The target was a thioredoxin domain-containing protein from Bacteria candidate phyla.

Target sequence: MLLFFYGEECPHCHRMMPLLDRLEAEHSVKFQRLETWHNAENARKLKEYDPGGEKCGGVPFFFNINTQAFVCGEVAYEDLLPLIGDAEEADA

Starting antibody Fv, with heavy (HC) and light (LC) chains each numbered sequentially: VH: QVQLVQSGAEVKKPGASVKVSCKASGYTFTDHMINWVRQAPGQGLEWMGWIWPKSGVTNYAQKVQGRVTMTADTSTSTAYMDLRSLRSDDTAVYYCARDLIDDDTTSLASLYVWGQGTTVTVSS VL: DIVMTQTPLSLSVTPGQPASISCKSSQSLSDFNGKNYLYWYLQKPGQPPQLLIYEASNRASGVPDRFSGSGSGTDFTLKISRVEAEDVGIYYCMQDIQDPYTFGQGTKVEIK

This is the structural model for those sequences.
């Protein structure tokens, strides 16, 4: 399961969304996109997967539950690829 | 080629409003944020806010909060900045600017492609 | 708000000589990955700003290699190894790590 934690007013998060759209289309994967600045349940999930902020300390935060791979902040498209290695089960 | 073309110069009186347009071309309008930056004569650059055209989400600089509305018309690929209750210190060149997210690059910068600027003069 | 402080505010350079501009921020511009959200722009008279350097040290497309950026955290430097006539204008540093985005005051570079 692939997660993307973001904030609605977070410009860095919005700049990553087109790259995430491309990743989903090109590799036939889907991220659960979890807004954390106005959603208390998702904010709690962010703390669950990034306890003490030791991984990213905020958003944007990309996480693969199965592999524990993660990516923090604004990154290049190629830096997202390690997230989907084990999550891309079809045809791969 | 990515291009931002702004509306023409405006002369306004204090208390009036101005609406500046920013027509985008050469890219998918809904994939990129539009920022607004102004520059008073002989002064530095001042960020005013951004809009995410897909959702209409905005964030405004505190100095203009309550007087500015930024909108986007996705059917015409045009962003707008509406500044109300104009004062003489709103006299400036107003720029729209698009971020850098390009298929050929890995870099991300929020102010990469700039419009030509729109001069707004507020005088009694 | 993150305050961006440039020094000097004005610089008069003999053609072919180096120039150096400092930008200091009131708080770190580095994220957890060490990426620096610091940018340098050149504004020529009557023109919009143009991006020179992104992420503190990377030249934007088409920018000559005489321009180099360095620094991290709160201290950043733009260097022009040999100033040419086309390099005249006002140089700004800018941060976009958080809202509001803020600029330095500008450094006017001119040829003497």
């Amino acid at each position: 399961m692939l997660l993307f934690f973001y904030g609605e007013e977070c410009p860095h998060c919005h700049r990553m969304m087109p790259l995430l759209d491309r990743l989903e289309a090109e590799h036939s994967v889907k991220f659960q996109r979890l807004e954390t600045w106005h959603n208390a349940e998702n904010a709690r999930k962010l703390k669950e997967y990034d306890p003490g902020g030791e991984k990213c300390g905020g958003v944007p935060f990309f996480f693969n539950i199965n592999t524990q791979a993660f990516v923090c902040g604004e990154v290049a498209y190629e830096d997202l690829l390690p997230l989907i290695g084990d999550a891309e089960e079809a045809d791969a | 080629q990515v291009q931002l073309v702004q509306s023409g110069a405006e002369v306004k009186k204090p208390g009036a409003s101005v609406k500046v347009s920013c027509k985008a071309s050469g890219y998918t309008f809904t994939d990129h944020m539009i920022n607004w930056v102004r520059q008073a004569p002989g002064q530095g650059l001042e960020w005013m806010g951004w809009i995410w055209p897909k959702s209409g989400v905005t964030n405004y600089a505190q100095k203009v909060q309550g007087r500015v509305t930024m909108t986007a018309d996705t059917s015409t690929s045009t962003a707008y900045m509406d500044l109300r209750s104009l004062r003489s210190d709103d006299t400036a060149v107003y720029y729209c600017a698009r971020d850098l997210i390009d298929d050929d690059t890995t870099s991300l910068a929020s102010l990469y492609v700039w419009g030509q600027g729109t001069t707004v003069t507020v005088s009694s | 708000d993150i305050v961006m402080t440039q020094t000097p505010l004005s610089l008069s350079v003999t053609p072919g000589q180096p120039a150096s501009i400092s930008c200091k921020s009131s708080q770190s511009l580095s994220d957890f990955n060490g990426k620096n959200y610091l940018y340098w722009y050149l504004q020529k008279p009557g023109q919009p700003p143009q991006l020179l350097i992104y992420e503190a040290s990377n030249r934007a497309s088409g920018v000559p290699d005489r321009f180099s950026g360095s620094g991290s955290g709160t201290d950043f430097t733009l260097k022009i190894s040999r100033v040419e006539a086309e390099d005249v204008g006002i140089y700004y540093c800018m941060q976009d790590i958080q809202d509001p985005y803020t600029f330095g005051q500008g450094t006017k570079v001119e040829i003497k």

All structures and binding outcomes here were computed, and none was checked by experiment.

The first step changed LC aspartate 31 to glutamine and LC lysine 35 to arginine. Asp31 had no stable contact, while Lys35 formed a salt bridge with target Glu74 and hydrogen-bonded to its backbone. The predicted effect was to reduce binding, so the starting design remained the baseline. No reliable pose emerged to explain why.

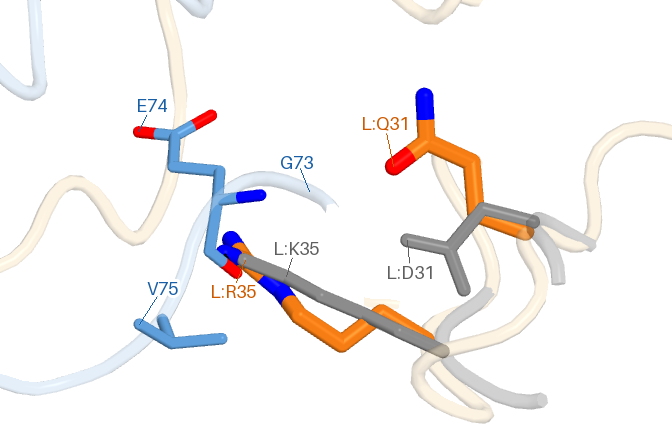
LC lysine 35 to arginine and aspartate 31 to glutamine near target Glu74, with old side chains gray, new ones orange and target residues blue. The close-ups each come from a single predicted structure, whose polar contacts are dashed; the discussion ignores those that don't recur across predictions.

Next came HC methionine 33 to lysine and LC aspartate 96 to glutamate. Met33 lay against target Pro11, while Asp96 paired with target Arg15 and made a backbone hydrogen bond to target His12. The computed outcome was a steep decline. The pose was uncertain, but burying a charge or lengthening a salt-bridge partner could have been costly.

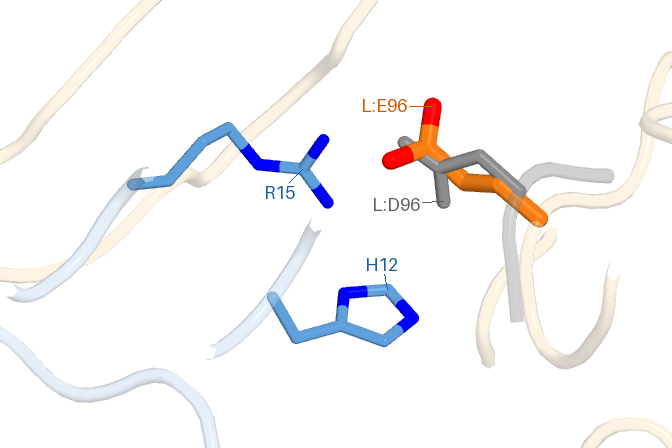
LC aspartate 96 to glutamate, overlaid on the earlier pose near target His12 and Arg15.

HC threonine 106 to leucine and LC tyrosine 37 to threonine replaced residues resting against target Ala76 and His12, respectively. With these mutations, the modelled hold loosened. No dependable structure resulted, though losing the aromatic ring beside His12 may have contributed.

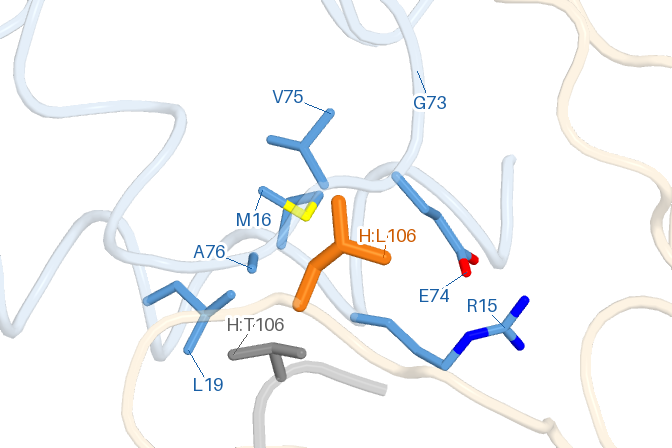
HC threonine 106 to leucine, overlaid on the earlier pose near target Leu19 and Ala76.

The fourth step, HC methionine 33 to tyrosine, altered only that neighbor of target Pro11. Binding was expected to fall sharply, and the pose was unresolved. Together with the lysine variant, this suggested a site suited to a flexible, nonpolar side chain.

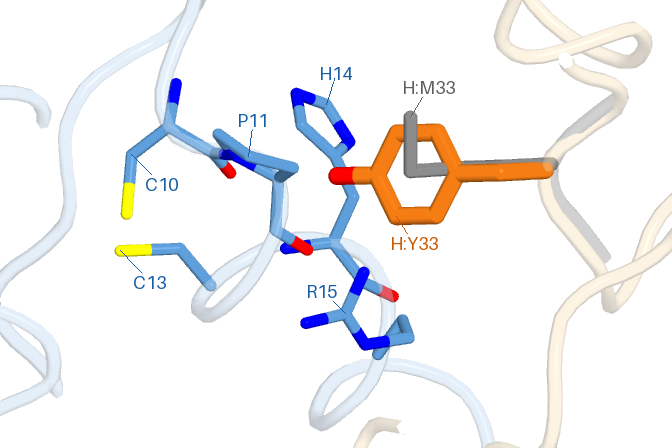
HC methionine 33 to tyrosine, overlaid on the earlier pose near target Pro11 and His14.

HC aspartate 99 to glutamate was then paired with LC aspartate 31 to arginine. Asp99 grazed target Arg15, and Asp31 had no regular partner. Once both were introduced, the antibody became a far weaker predicted binder. Without a trustworthy pose, the cause stayed open.

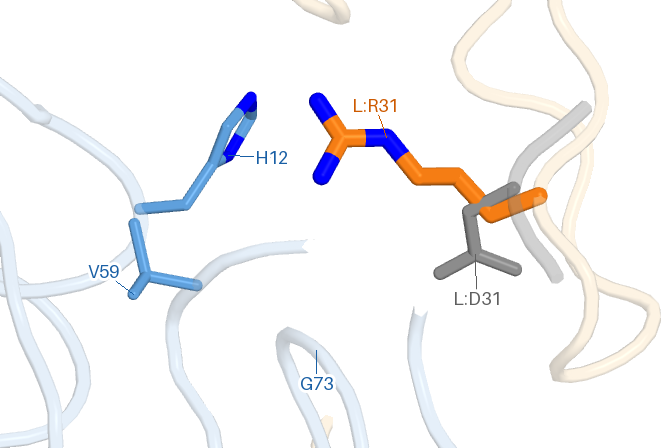
LC aspartate 31 to arginine, overlaid on the earlier pose near target His12, Val59 and Gly73.

HC aspartate 99 to serine and LC tyrosine 37 to arginine revisited the contacts with target Arg15 and His12. After these mutations, the modelled binder held on far more loosely than the baseline. Its placement was unclear, but removing an acid and adding a base near Arg15 plausibly caused repulsion.

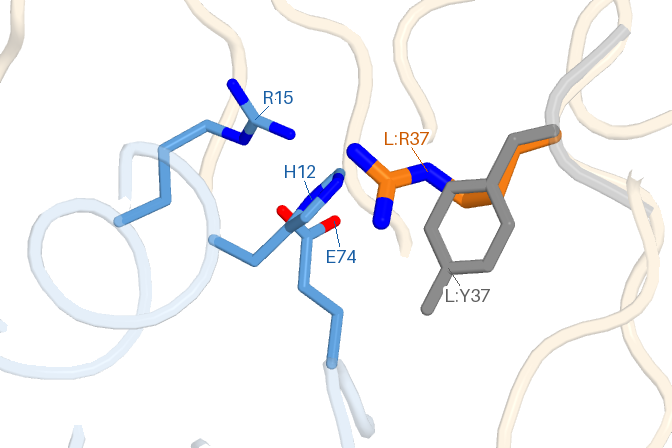
LC tyrosine 37 to arginine, overlaid on the earlier pose near target His12, Arg15 and Glu74.

The seventh step combined HC aspartate 99 to glutamate, beside target Arg15, with LC asparagine 33 to valine. Asn33 hydrogen-bonded to the backbone of target Cys72. The pair greatly reduced predicted binding and gave no convincing pose. Valine's side chain cannot form that bond, although the longer acid may also have mattered.

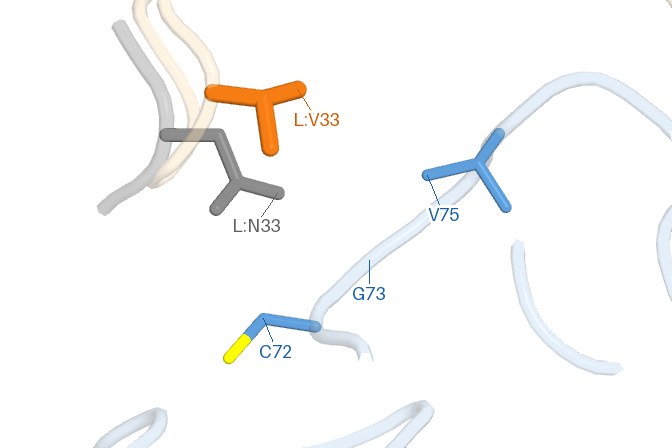
LC asparagine 33 to valine near target Cys72, Gly73 and Val75.

LC asparagine 33 to leucine and LC aspartate 96 to serine followed, replacing partners of target Cys72 and of target His12 and Arg15. The computed result was a large decline, leaving the starting design as the baseline. No pose was secure, but the likely costs were a hydrogen bond and a salt bridge.

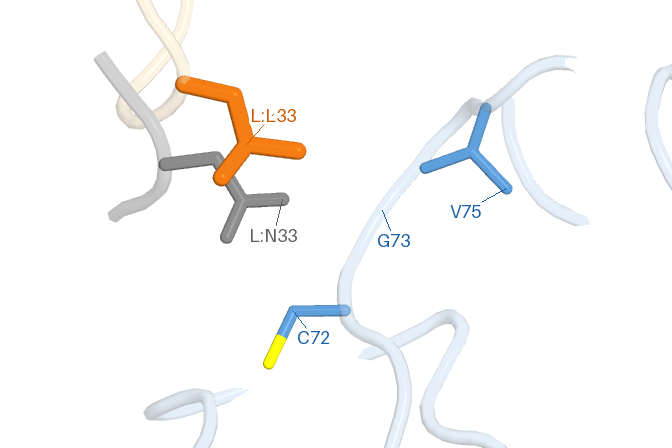
LC asparagine 33 to leucine near target Cys72, Gly73 and Val75.

HC leucine 100 to glycine removed a side chain in the CDR-H3 loop that had no lasting target contact. With this mutation, the predicted hold tightened, and the variant became the baseline. Gly100 made no lasting contact either, so contacts did not explain the gain. Glycine may have let the loop settle more comfortably.

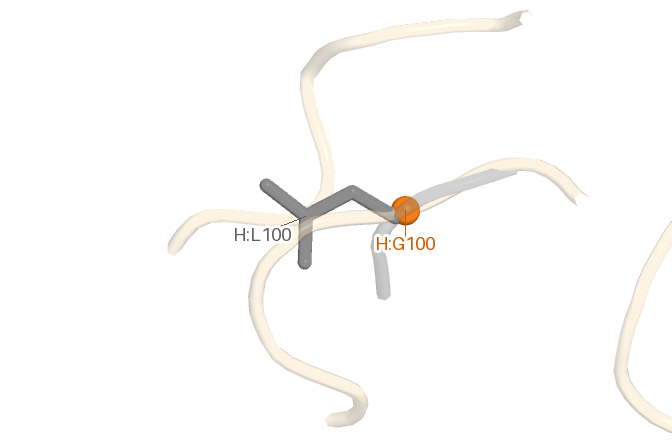
HC leucine 100 to glycine, with no target residue close enough to draw.

The tenth step joined LC asparagine 33 to leucine with LC isoleucine 97 to leucine. Asn33 bonded to the backbone of target Cys72, and the Ile97 backbone to target His12. Binding was expected to fall steeply, and the pair was discarded. Leu97 kept its backbone bond, Leu33 merely leaned on Cys72, and HC Asp31 approached the like-charged target Asp21. Every replacement of Asn33 had accompanied a large loss, implicating its hydrogen bond, although none was tested alone.

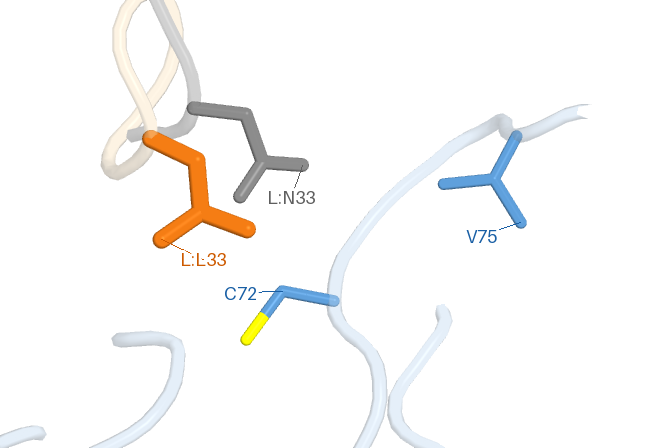
LC asparagine 33 to leucine beside target Cys72 and Val75.

HC threonine 105 to asparagine came with HC tyrosine 112 to leucine. Thr105 lay against target Glu78, while Tyr112 had no consistent contact. Once these were introduced, the antibody became a tighter predicted binder, and both were carried forward. Asn105 brushed target Arg22, Leu112 found no steady partner, and HC Val57 gained packing against target Glu9. A small shift in seating may have been responsible.

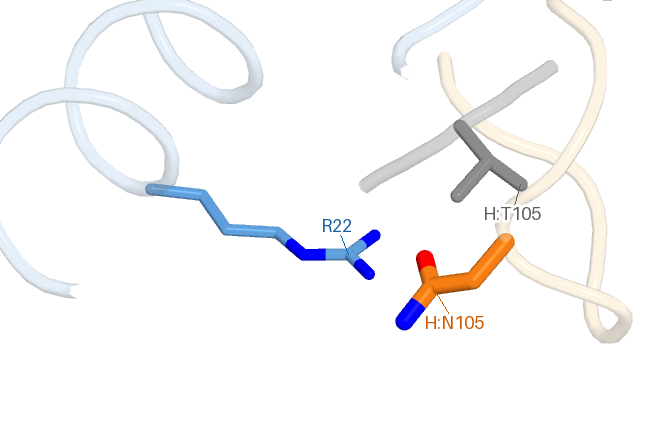
HC threonine 105 to asparagine near target Arg22, with the old binder overlaid on the new pose.

Next were HC threonine 106 to asparagine and LC lysine 35 to asparagine. Thr106 now only skimmed target Ala76, while Lys35 retained its bonds to target Glu74. Afterward, the modelled binder held on more loosely than the baseline, which stayed in place. Asn106 made only glancing contacts, and Asn35 scarcely reached Glu74. HC Met33 traded target Arg15 for His14, and LC Glu55 came close to Glu74. Losing the lysine probably left these neighboring acids uncompensated.

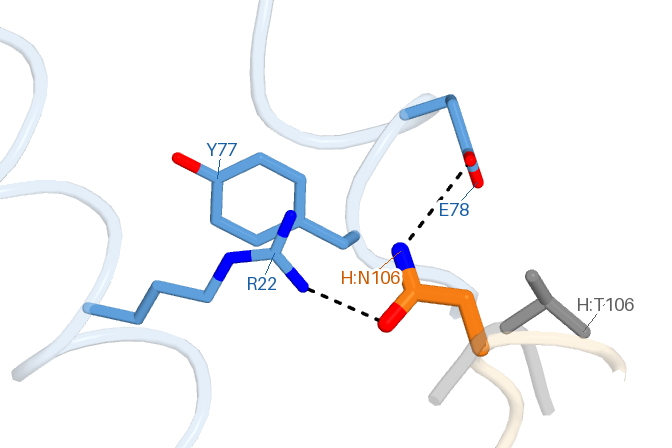
HC threonine 106 to asparagine near target Arg22, Tyr77 and Glu78.

The thirteenth step changed HC leucine 108 to proline and LC aspartate 99 to glutamate. Leu108 rested on target Glu74, and LC Asp99 grazed target Pro11. The pair greatly boosted predicted binding and entered the baseline. Glu99 still only grazed Pro11, but Pro108 nestled against target Arg15, Met16 and Glu74. HC His32, Met33 and Trp52 gained packing with target Pro18, His14 and Met17, respectively, while HC Asp31 left Pro18 and LC Phe32 left target Lys55. Proline may have stiffened CDR-H3 in a fitting shape, though its effect was not isolated.

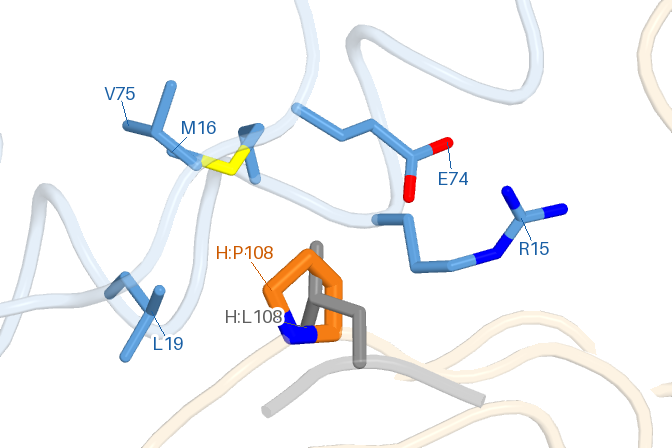
HC leucine 108 to proline near target Arg15, Met16 and Glu74.

LC phenylalanine 32 to tryptophan then enlarged a ring lying against target Cys56. The computed outcome was essentially no change, and phenylalanine stayed. Trp32 kept that packing, reached target Cys72 and hydrogen-bonded to the Cys56 backbone. The cost of shedding water may have offset these additions.

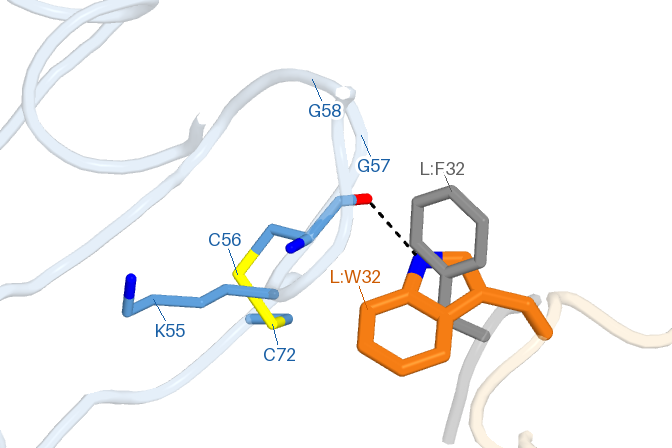
LC phenylalanine 32 to tryptophan near target Cys56 and Cys72.

HC proline 108 to leucine was paired with LC phenylalanine 32 to tyrosine. Pro108 touched target Arg15, Met16 and Glu74, and Phe32 touched target Cys56. With these mutations, the predicted hold loosened greatly, and neither was kept. Tyr32 made the same contacts as tryptophan had, while Leu108 met target Leu19, Glu74 and Val75. HC Thr106 lost its packing and backbone hydrogen bond with target Tyr77, and HC Trp52 lost target Met17. Since tryptophan had been tolerated, removing proline seemed the likelier cause.

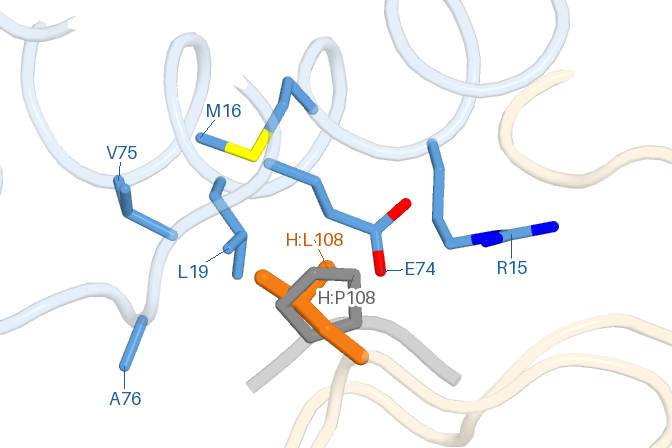
HC proline 108 to leucine near target Arg15, Met16, Leu19 and Glu74.

The best design, predicted to bind far better than the start, carried HC Gly100, Asn105, Pro108 and Leu112, and LC Glu99.

Final sequence: VH: QVQLVQSGAEVKKPGASVKVSCKASGYTFTDHMINWVRQAPGQGLEWMGWIWPKSGVTNYAQKVQGRVTMTADTSTSTAYMDLRSLRSDDTAVYYCARDGIDDDNTSPASLLVWGQGTTVTVSS VL: DIVMTQTPLSLSVTPGQPASISCKSSQSLSDFNGKNYLYWYLQKPGQPPQLLIYEASNRASGVPDRFSGSGSGTDFTLKISRVEAEDVGIYYCMQDIQEPYTFGQGTKVEIK

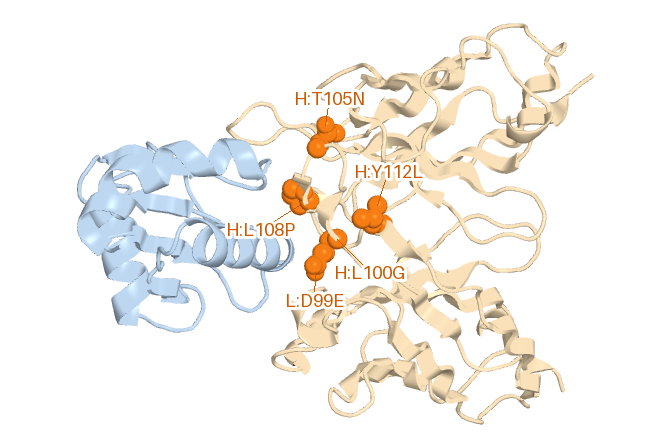
The final complex, with the target pale blue, the binder pale orange and mutated side chains as orange spheres.

Overall, the predictions favored nonpolar and aromatic packing around target Pro11 and His14, supplied by HC Met33, Trp50 and Trp52, with LC Tyr37 against target His12 and an aromatic ring at LC 32 against target Cys56. They also favored matched polar partners: short acids at HC 99 and LC 96 for target Arg15, LC Lys35 for target Glu74, and LC Asn33 for the backbone of target Cys72. In CDR-H3, they preferred glycine at 100 and proline at 108, with HC Thr106 bonded to target Tyr77 through their backbones. Although much of the evidence came from paired mutations, it argued against a charge or bulky ring at HC 33, hydrophobic residues at LC 33, and resizing or neutralizing the salt-bridge partners.